# Tuning a minibinder against a Leptospira oxidoreductase

The starting design is a 67-residue minibinder with four strands and a helix, set against an FAD-binding domain oxidoreductase from Leptospira.

Target: MGQKFLKLVHKENISASSDLYRFERSDGSAFEFVGGQYVILNLGNDADGKSIKRAYSILSSDSKTGSFQICLKRLGTGKASSILPKLELGAELEYSGPWGKFVGDPTWPTPGFSLILATDTGITSLAGLLLSKKFSDRLDSTITVWFKTKEEDFLSEKVLKNLLSGISNFPNIFQIPSISDPDRISAVLEILKSILGDCTVPENAFLSGDGNILREVRSELIRLGTLESRIGMEAFFNTQRNPSPVASLGV

Starting design: MRLVKRIRRRQPDGQVYGVAIYENDDGTYTVEYEMKLPDGEWVEIDDSIVPEETANILWDEVAKFLR

Structure prediction before any mutation:
Amino acid sequence: MGQKFLKLVHKENISASSDLYRFERSDGSAFEFVGGQYVILNLGNDADGKSIKRAYSILSSDSKTGSFQICLKRLGTGKASSILPKLELGAELEYSGPWGKFVGDPTWPTPGFSLILATDTGITSLAGLLLSKKFSDRLDSTITVWFKTKEEDFLSEKVLKNLLSGISNFPNIFQIPSISDPDRISAVLEILKSILGDCTVPENAFLSGDGNILREVRSELIRLGTLESRIGMEAFFNTQRNPSPVASLGV
Amino acid sequence: MRLVKRIRRRQPDGQVYGVAIYENDDGTYTVEYEMKLPDGEWVEIDDSIVPEETANILWDEVAKFLR
């Protein structure tokens, strides 16, 4: 397929830091994707002429291909935060995609016991999976977990309930320690063990979020007996780390 | 903006990720997170402009994950 463009057709502020943006293909054609995939948006060039491209998980049902939406942070210290909030309805962006393998796998046992685990912004990939046609017959045999760092204001439980309206699965939500807390990983692992119990081993796992947490969770699942080839992982790296008090945050 | 260091590694999920640190003219640092698409194109998936101390912290954490 040649060069592709999207048109921004709706914007909605959903938190202090985040918006939902809805896009249609500029030529009016359907956008085919599988829930759990992402798109790459071309936001233009920086001062050095380098393309500014960003990946966003598709946050809408893959049964409705006339449009799709993403959730994005409006606030931040990166290049995207200076461009995306200024987009007006009707604006066009070059894009590529859909991309990604964080999707239901038809070769895995169906219905198998599955674990979907997300941290913070990884919730967008989790929601994409829950909204997908390919995952719909697994919903009753899936444990869904969302770890929220206390300070994060990305996506509220209320907004998530609206996004997943009509879906027969919803994440168990747990707050976890701040990124700088030395007990953060152990807290995640203790909660995970409590959720799974002593004898429960997921046959499949889908992990999305903080790469350091995901690596430790993956190691634990393998130790418990989950096959390495049945663990899907999509890492998001948190750029909002600051060793100083709030006044020194780079926003 | 001047490249200071970069690491790129394939992860267990088969995806190739990277992190690059650039020194900016004003003494701040740009930390870029990268991913390789299936067609071989590298894309920047996130970035942050931070003081040097914060850039070193971010580098240490991501490089540990990527090693």

The binder's fourth strand brings acidic side chains to the target's K53, R54 and K79, and the preceding loop rests on target W99. Binder Y17, Y33, V62 and F65 gather around target F237, while the helix also reaches target R215 and R241.

All structures and binding changes here are computed by a predictive model, not measured. Each step mutates the template, meaning the best design so far.

## 1. S48Y and F65I

Binder S48 hydrogen-bonds to target T77 and touches T239, while F65 lies against target G211, N212, R215, M233, A235 and F237. The outcome is a predicted loss of binding. The model cannot place this variant reliably, so there are no contacts to read. Tyrosine may crowd a small site, or branched isoleucine may fit poorly where the ring lay.

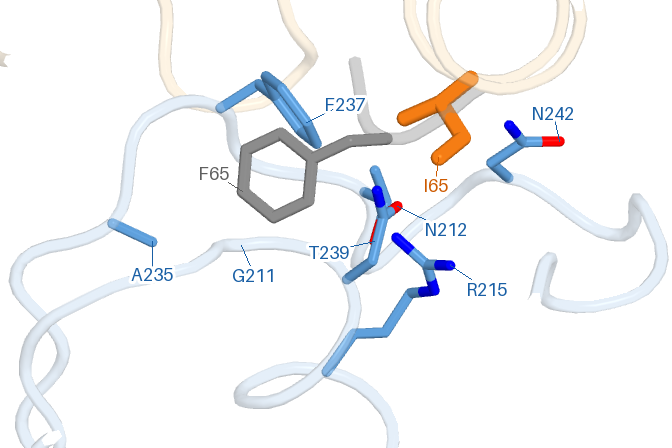
F65I near target G211, N212, R215 and F237, with the old side chain gray, the new one orange and target residues blue. Only one of the repeated predictions is pictured each time, with dashes for its possible hydrogen bonds; some don't hold up in repeat predictions, and the text doesn't count them.

## 2. Q11E and Y33S

Binder Q11 hydrogen-bonds to target R215, and Y33 covers target F237 and T239. The variant is predicted to bind about as well. E11 holds no steady contact, but S33 hydrogen-bonds to the F237 backbone, and binder V31 and D46 engage T239, perhaps compensating. The template stays.

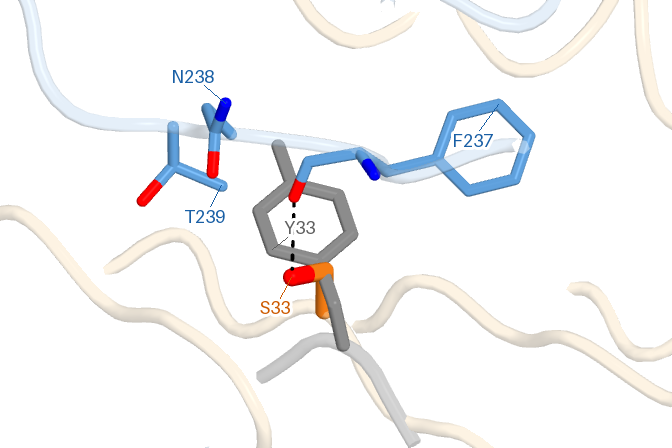
Y33S beside target F237, N238 and T239.

## 3. Q15L, Y17W and M35L

Binder Q15 grazes target Y38, M35 rests against it, and Y17 meets target A235 and F237. The model estimates no real change in binding. The pose shifts, W17 finds no steady partner, and both leucines make only light contact. Binder residues 11 to 13 lose their contacts, possibly offset by a new salt bridge from D46 to target R54. The template stays.

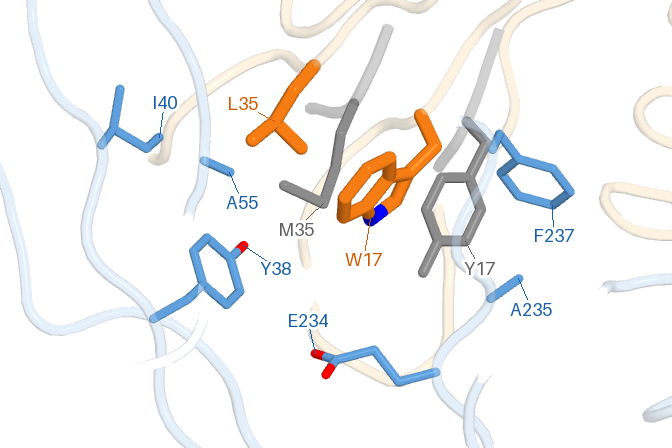
Y17W and M35L with target Y38, I40, A235 and F237.

## 4. D13P and D39E

Binder D13 leans on target M233, and D39 on target W99. The pair leaves the modelled complex about as stable, so neither mutation is kept. P13 only brushes target I231 and M233, while E39 still meets W99. Both loops seem to tolerate some change.

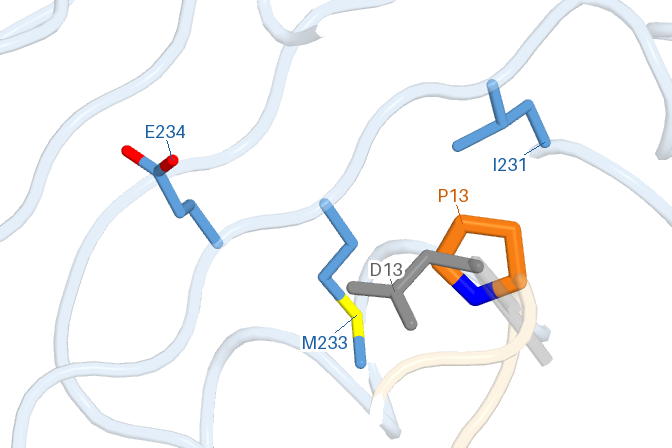
D13P near target I231, M233 and E234.

## 5. Y33N and I45V

Binder Y33 contacts target F237 and T239, and I45 sits on target A55. The variant is expected to equal the template, which stays. The shorter V45 scarcely reaches A55. N33 hydrogen-bonds to the F237 backbone, as serine did, so a polar bond may partly replace the ring's packing.

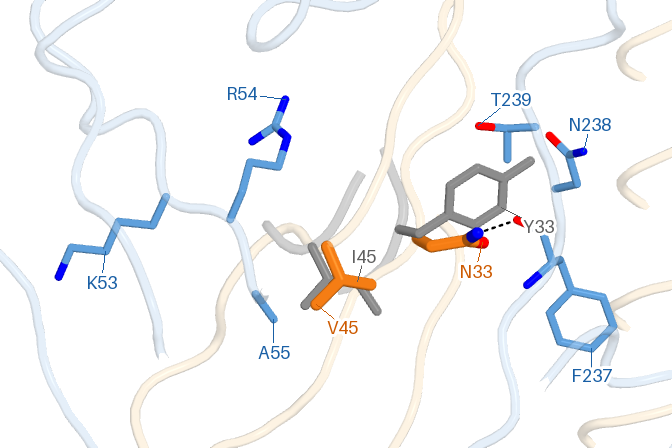
I45V and Y33N with target R54, A55, F237 and T239.

## 6. D39S and L58E

Binder D39 touches target W99, and L58 lies against target R241. This is a worse predicted binder than the template. No dependable pose emerges, leaving the cause open. Glutamate beside arginine looks attractive, but it may sacrifice useful nonpolar contact with the arginine's long stem.

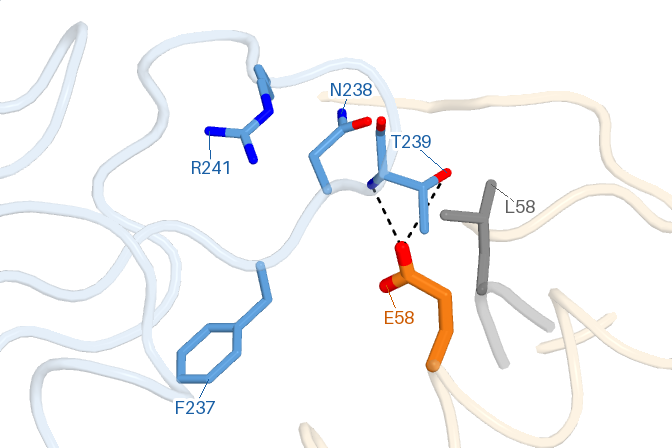
L58E near target F237, T239 and R241.

## 7. E61D and F65M

Binder E61 forms a salt bridge with target R241, and F65 occupies the site between target G211 and F237. The outcome is a predicted gain in binding, and this becomes the template. D61 trades its bridge for hydrogen bonds to target N212 and N238. M65 still contacts G211 and F237, and its backbone bonds to both N212 and R215. The shorter acid and flexible methionine may seat the helix better, though their contributions cannot be separated.

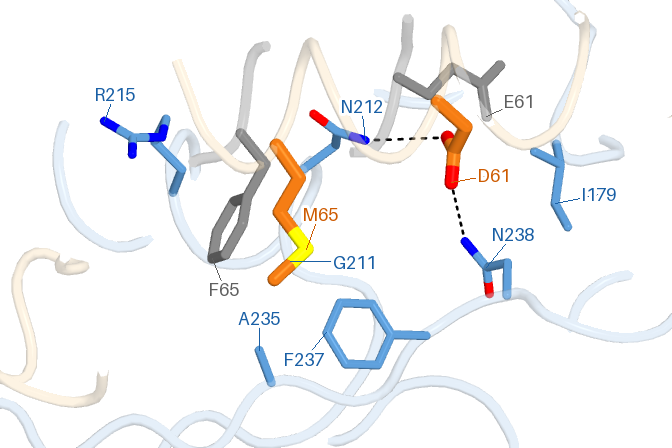
F65M and E61D among target G211, N212, R215, F237 and N238.

## 8. D46L and K64R

Binder D46 hydrogen-bonds to target T239, and K64 touches target N212. The variant is predicted to bind worse. R64 keeps its contact, whereas L46 touches T239 without the hydrogen bond. Losing that polar group is a plausible cost.

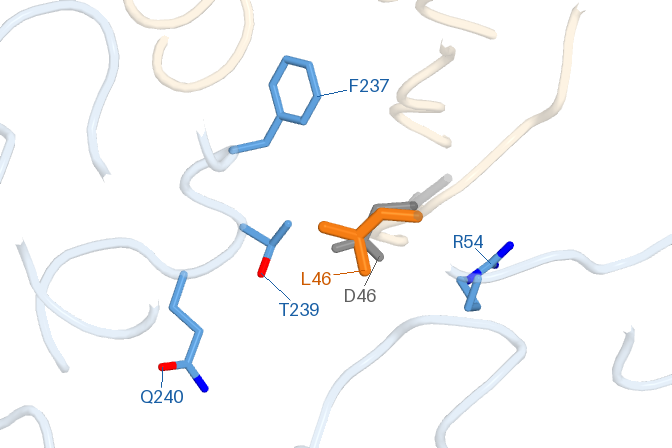
D46L near target R54, F237 and T239.

## 9. D13S, I57L and K64R

Binder D13 contacts target M233, I57 only just reaches target R241, and K64 meets target N212. The model estimates stronger binding, and all three mutations carry forward. L57 now lies against R241, while S13 and R64 loosen their contacts. Binder Y33 gains a hydrogen bond to the target's N238 backbone, and L58 reaches target Q240. Better helix packing may explain the gain, but no mutation is isolated.

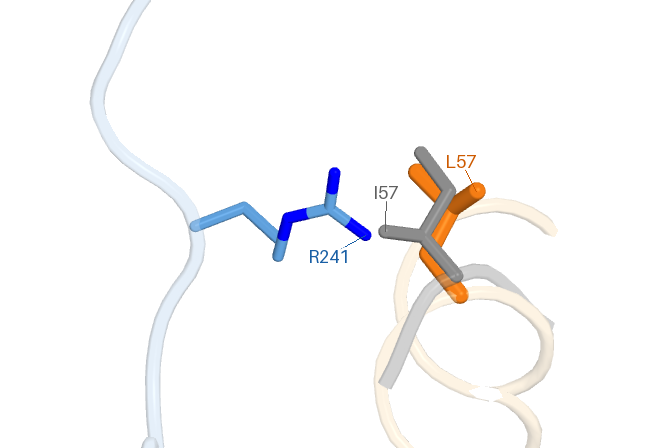
I57L beside target R241.

## 10. S13D and E44L

Binder S13 skims target M233, while E44 forms salt bridges with target K50, R54 and K79. The pair greatly destabilizes the modelled complex. Leucine cannot make those bridges, and binder E32 also loses its bridge to K79. Since D13 merely restores a residue of earlier templates, removing the acid from this basic patch is the likelier cause.

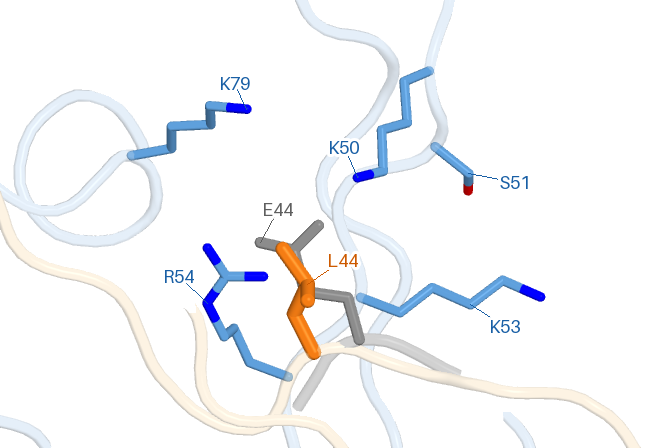
E44L facing target K50, K53, R54 and K79.

## 11. D47N and D61E

Binder D47 pairs with target R54, touches G78 and K79, and hydrogen-bonds to the K79 backbone. D61 has a backbone bond to target N212 and, in this template, a salt bridge with R241. The variant is expected to fall far short of the template, and its pose is too uncertain to interpret. The starting design accommodates E61, so I suspect mainly the lost charge at 47.

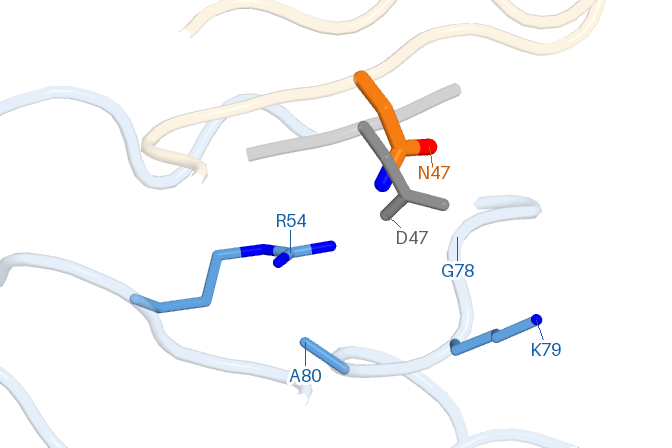
D47N near target R54, G78, K79 and A80.

## 12. D39N and S48A

Binder D39 lightly touches target W99, and S48 hydrogen-bonds to the target's T239 backbone. This is a better predicted binder and becomes the template. N39 rests more fully on W99, and A48 stays against T239 without the hydrogen bond. A neutral amide may suit the indole better, and a methyl group may suffice at 48; either could account for the gain.

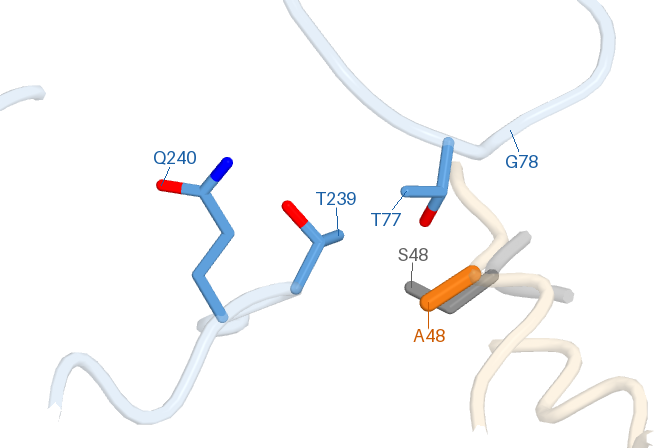
S48A near target T77, G78 and T239.

## 13. D46L and N56D

Binder D46 now simply rests against target T239, and N56 has no steady target contact. The outcome is a predicted loss of binding. D56 also finds no partner. L46 adds contact with target F237, but binder Y33 loses its bond to N238 and I45 leaves A55, suggesting that leucine disturbs its neighbors.

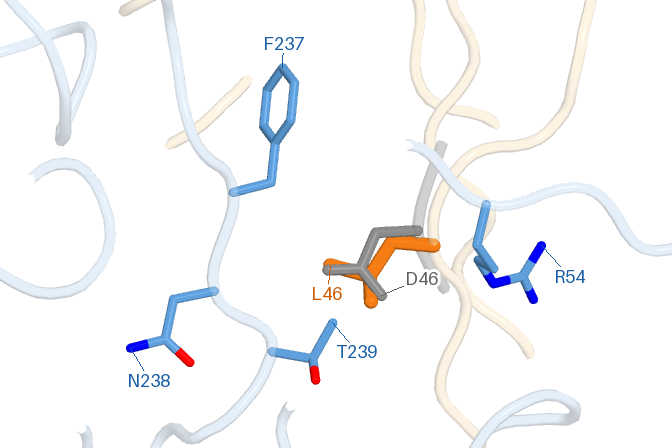
D46L with target F237, N238 and T239.

## 14. D46L and E53A

Binder D46 again starts against target T239, while E53 holds no lasting contact. The variant is predicted to bind worse. A53 stays clear of the target, L46 again reaches F237, and the bond from binder Y33 to N238 again disappears. D46L has now accompanied losses with three different partners, making it the probable culprit. This site may prefer a small acid to added hydrophobic bulk.

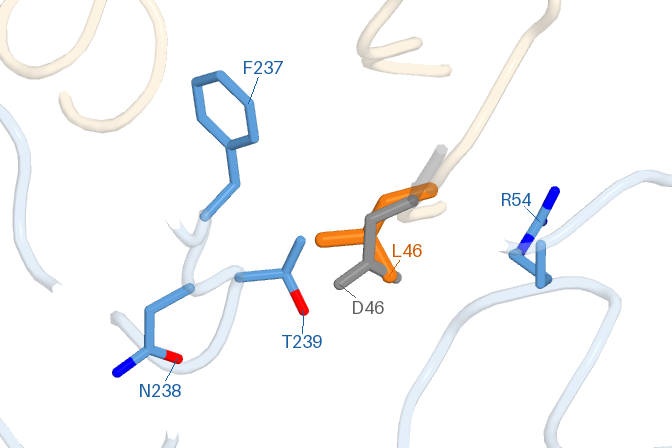
D46L among target R54, F237, N238 and T239.

## 15. N39E and V43A

Binder N39 contacts target W99, and V43 sits against target I40 and K53. The model estimates much weaker binding. E39 still meets W99, but A43 loses I40 and hardly reaches K53. Nearby, binder L37, E44 and I45 each lose a contact. Glutamate at 39 appeared tolerable in step 4, so the missing valine bulk is the stronger suspect.

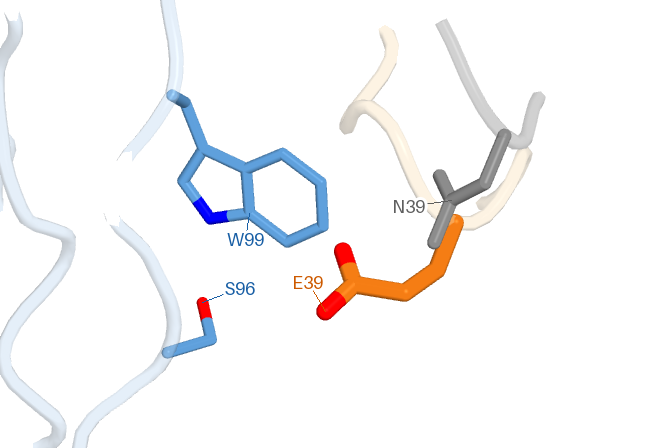
N39E near target S96 and W99.

## 16. Y17R and L58Y

Binder Y17 lies against target A235 and F237, and L58 against target T239 and R241. The pair strongly destabilizes the modelled complex. R17 gains a salt bridge to target E234 and a bond to the A235 backbone, but Y58 only grazes T239 and P243. Binder A48 and L57 lose their packing too. Tyrosine may fit poorly at 58, although Y17R could share the blame.

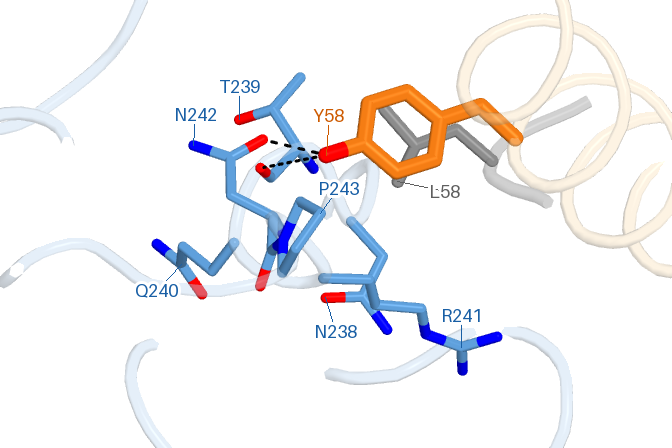
L58Y near target T239, R241 and P243.

## What this target wants

The best design comes from step 12 and carries D13S, D39N, S48A, I57L, E61D, K64R and F65M. It has a confidently modelled interface and is predicted to bind far better than the start.

Final design: MRLVKRIRRRQPSGQVYGVAIYENDDGTYTVEYEMKLPNGEWVEIDDAIVPEETANLLWDDVARMLR

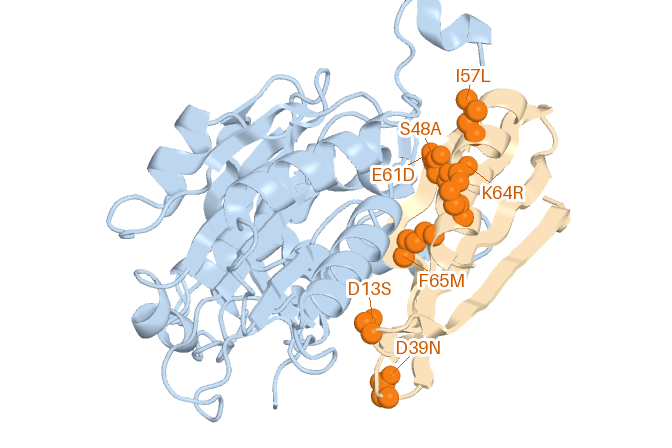
The final complex, with the target pale blue, the binder pale orange and the mutated side chains as orange spheres.

Because mutations came in groups, the preferences at single positions are inferences. Above all, the predictions favor acids facing the target's basic patch of K50, K53, R54 and K79. Binder E44 and D47 appear central, supported by E32 and E41. Beside them, binder V43, I45 and L37 supply nonpolar contact with target I40, A55 and W99, and neutral N39 suits the edge of W99.

Around target F237 and T239, the predictions favor binder Y17, Y33 and V62, with aspartate at 46 and a small residue at 48, although 33 also tolerates small polar side chains. On the helix, they favor leucines at 57 and 58 against target R241, aspartate at 61 near N212 and R241, and methionine at 65 between G211 and F237.

The changes to avoid, on these predictions, are removing the charge at 44 or 47, shrinking V43, placing leucine at 46, and replacing L58 with glutamate or tyrosine.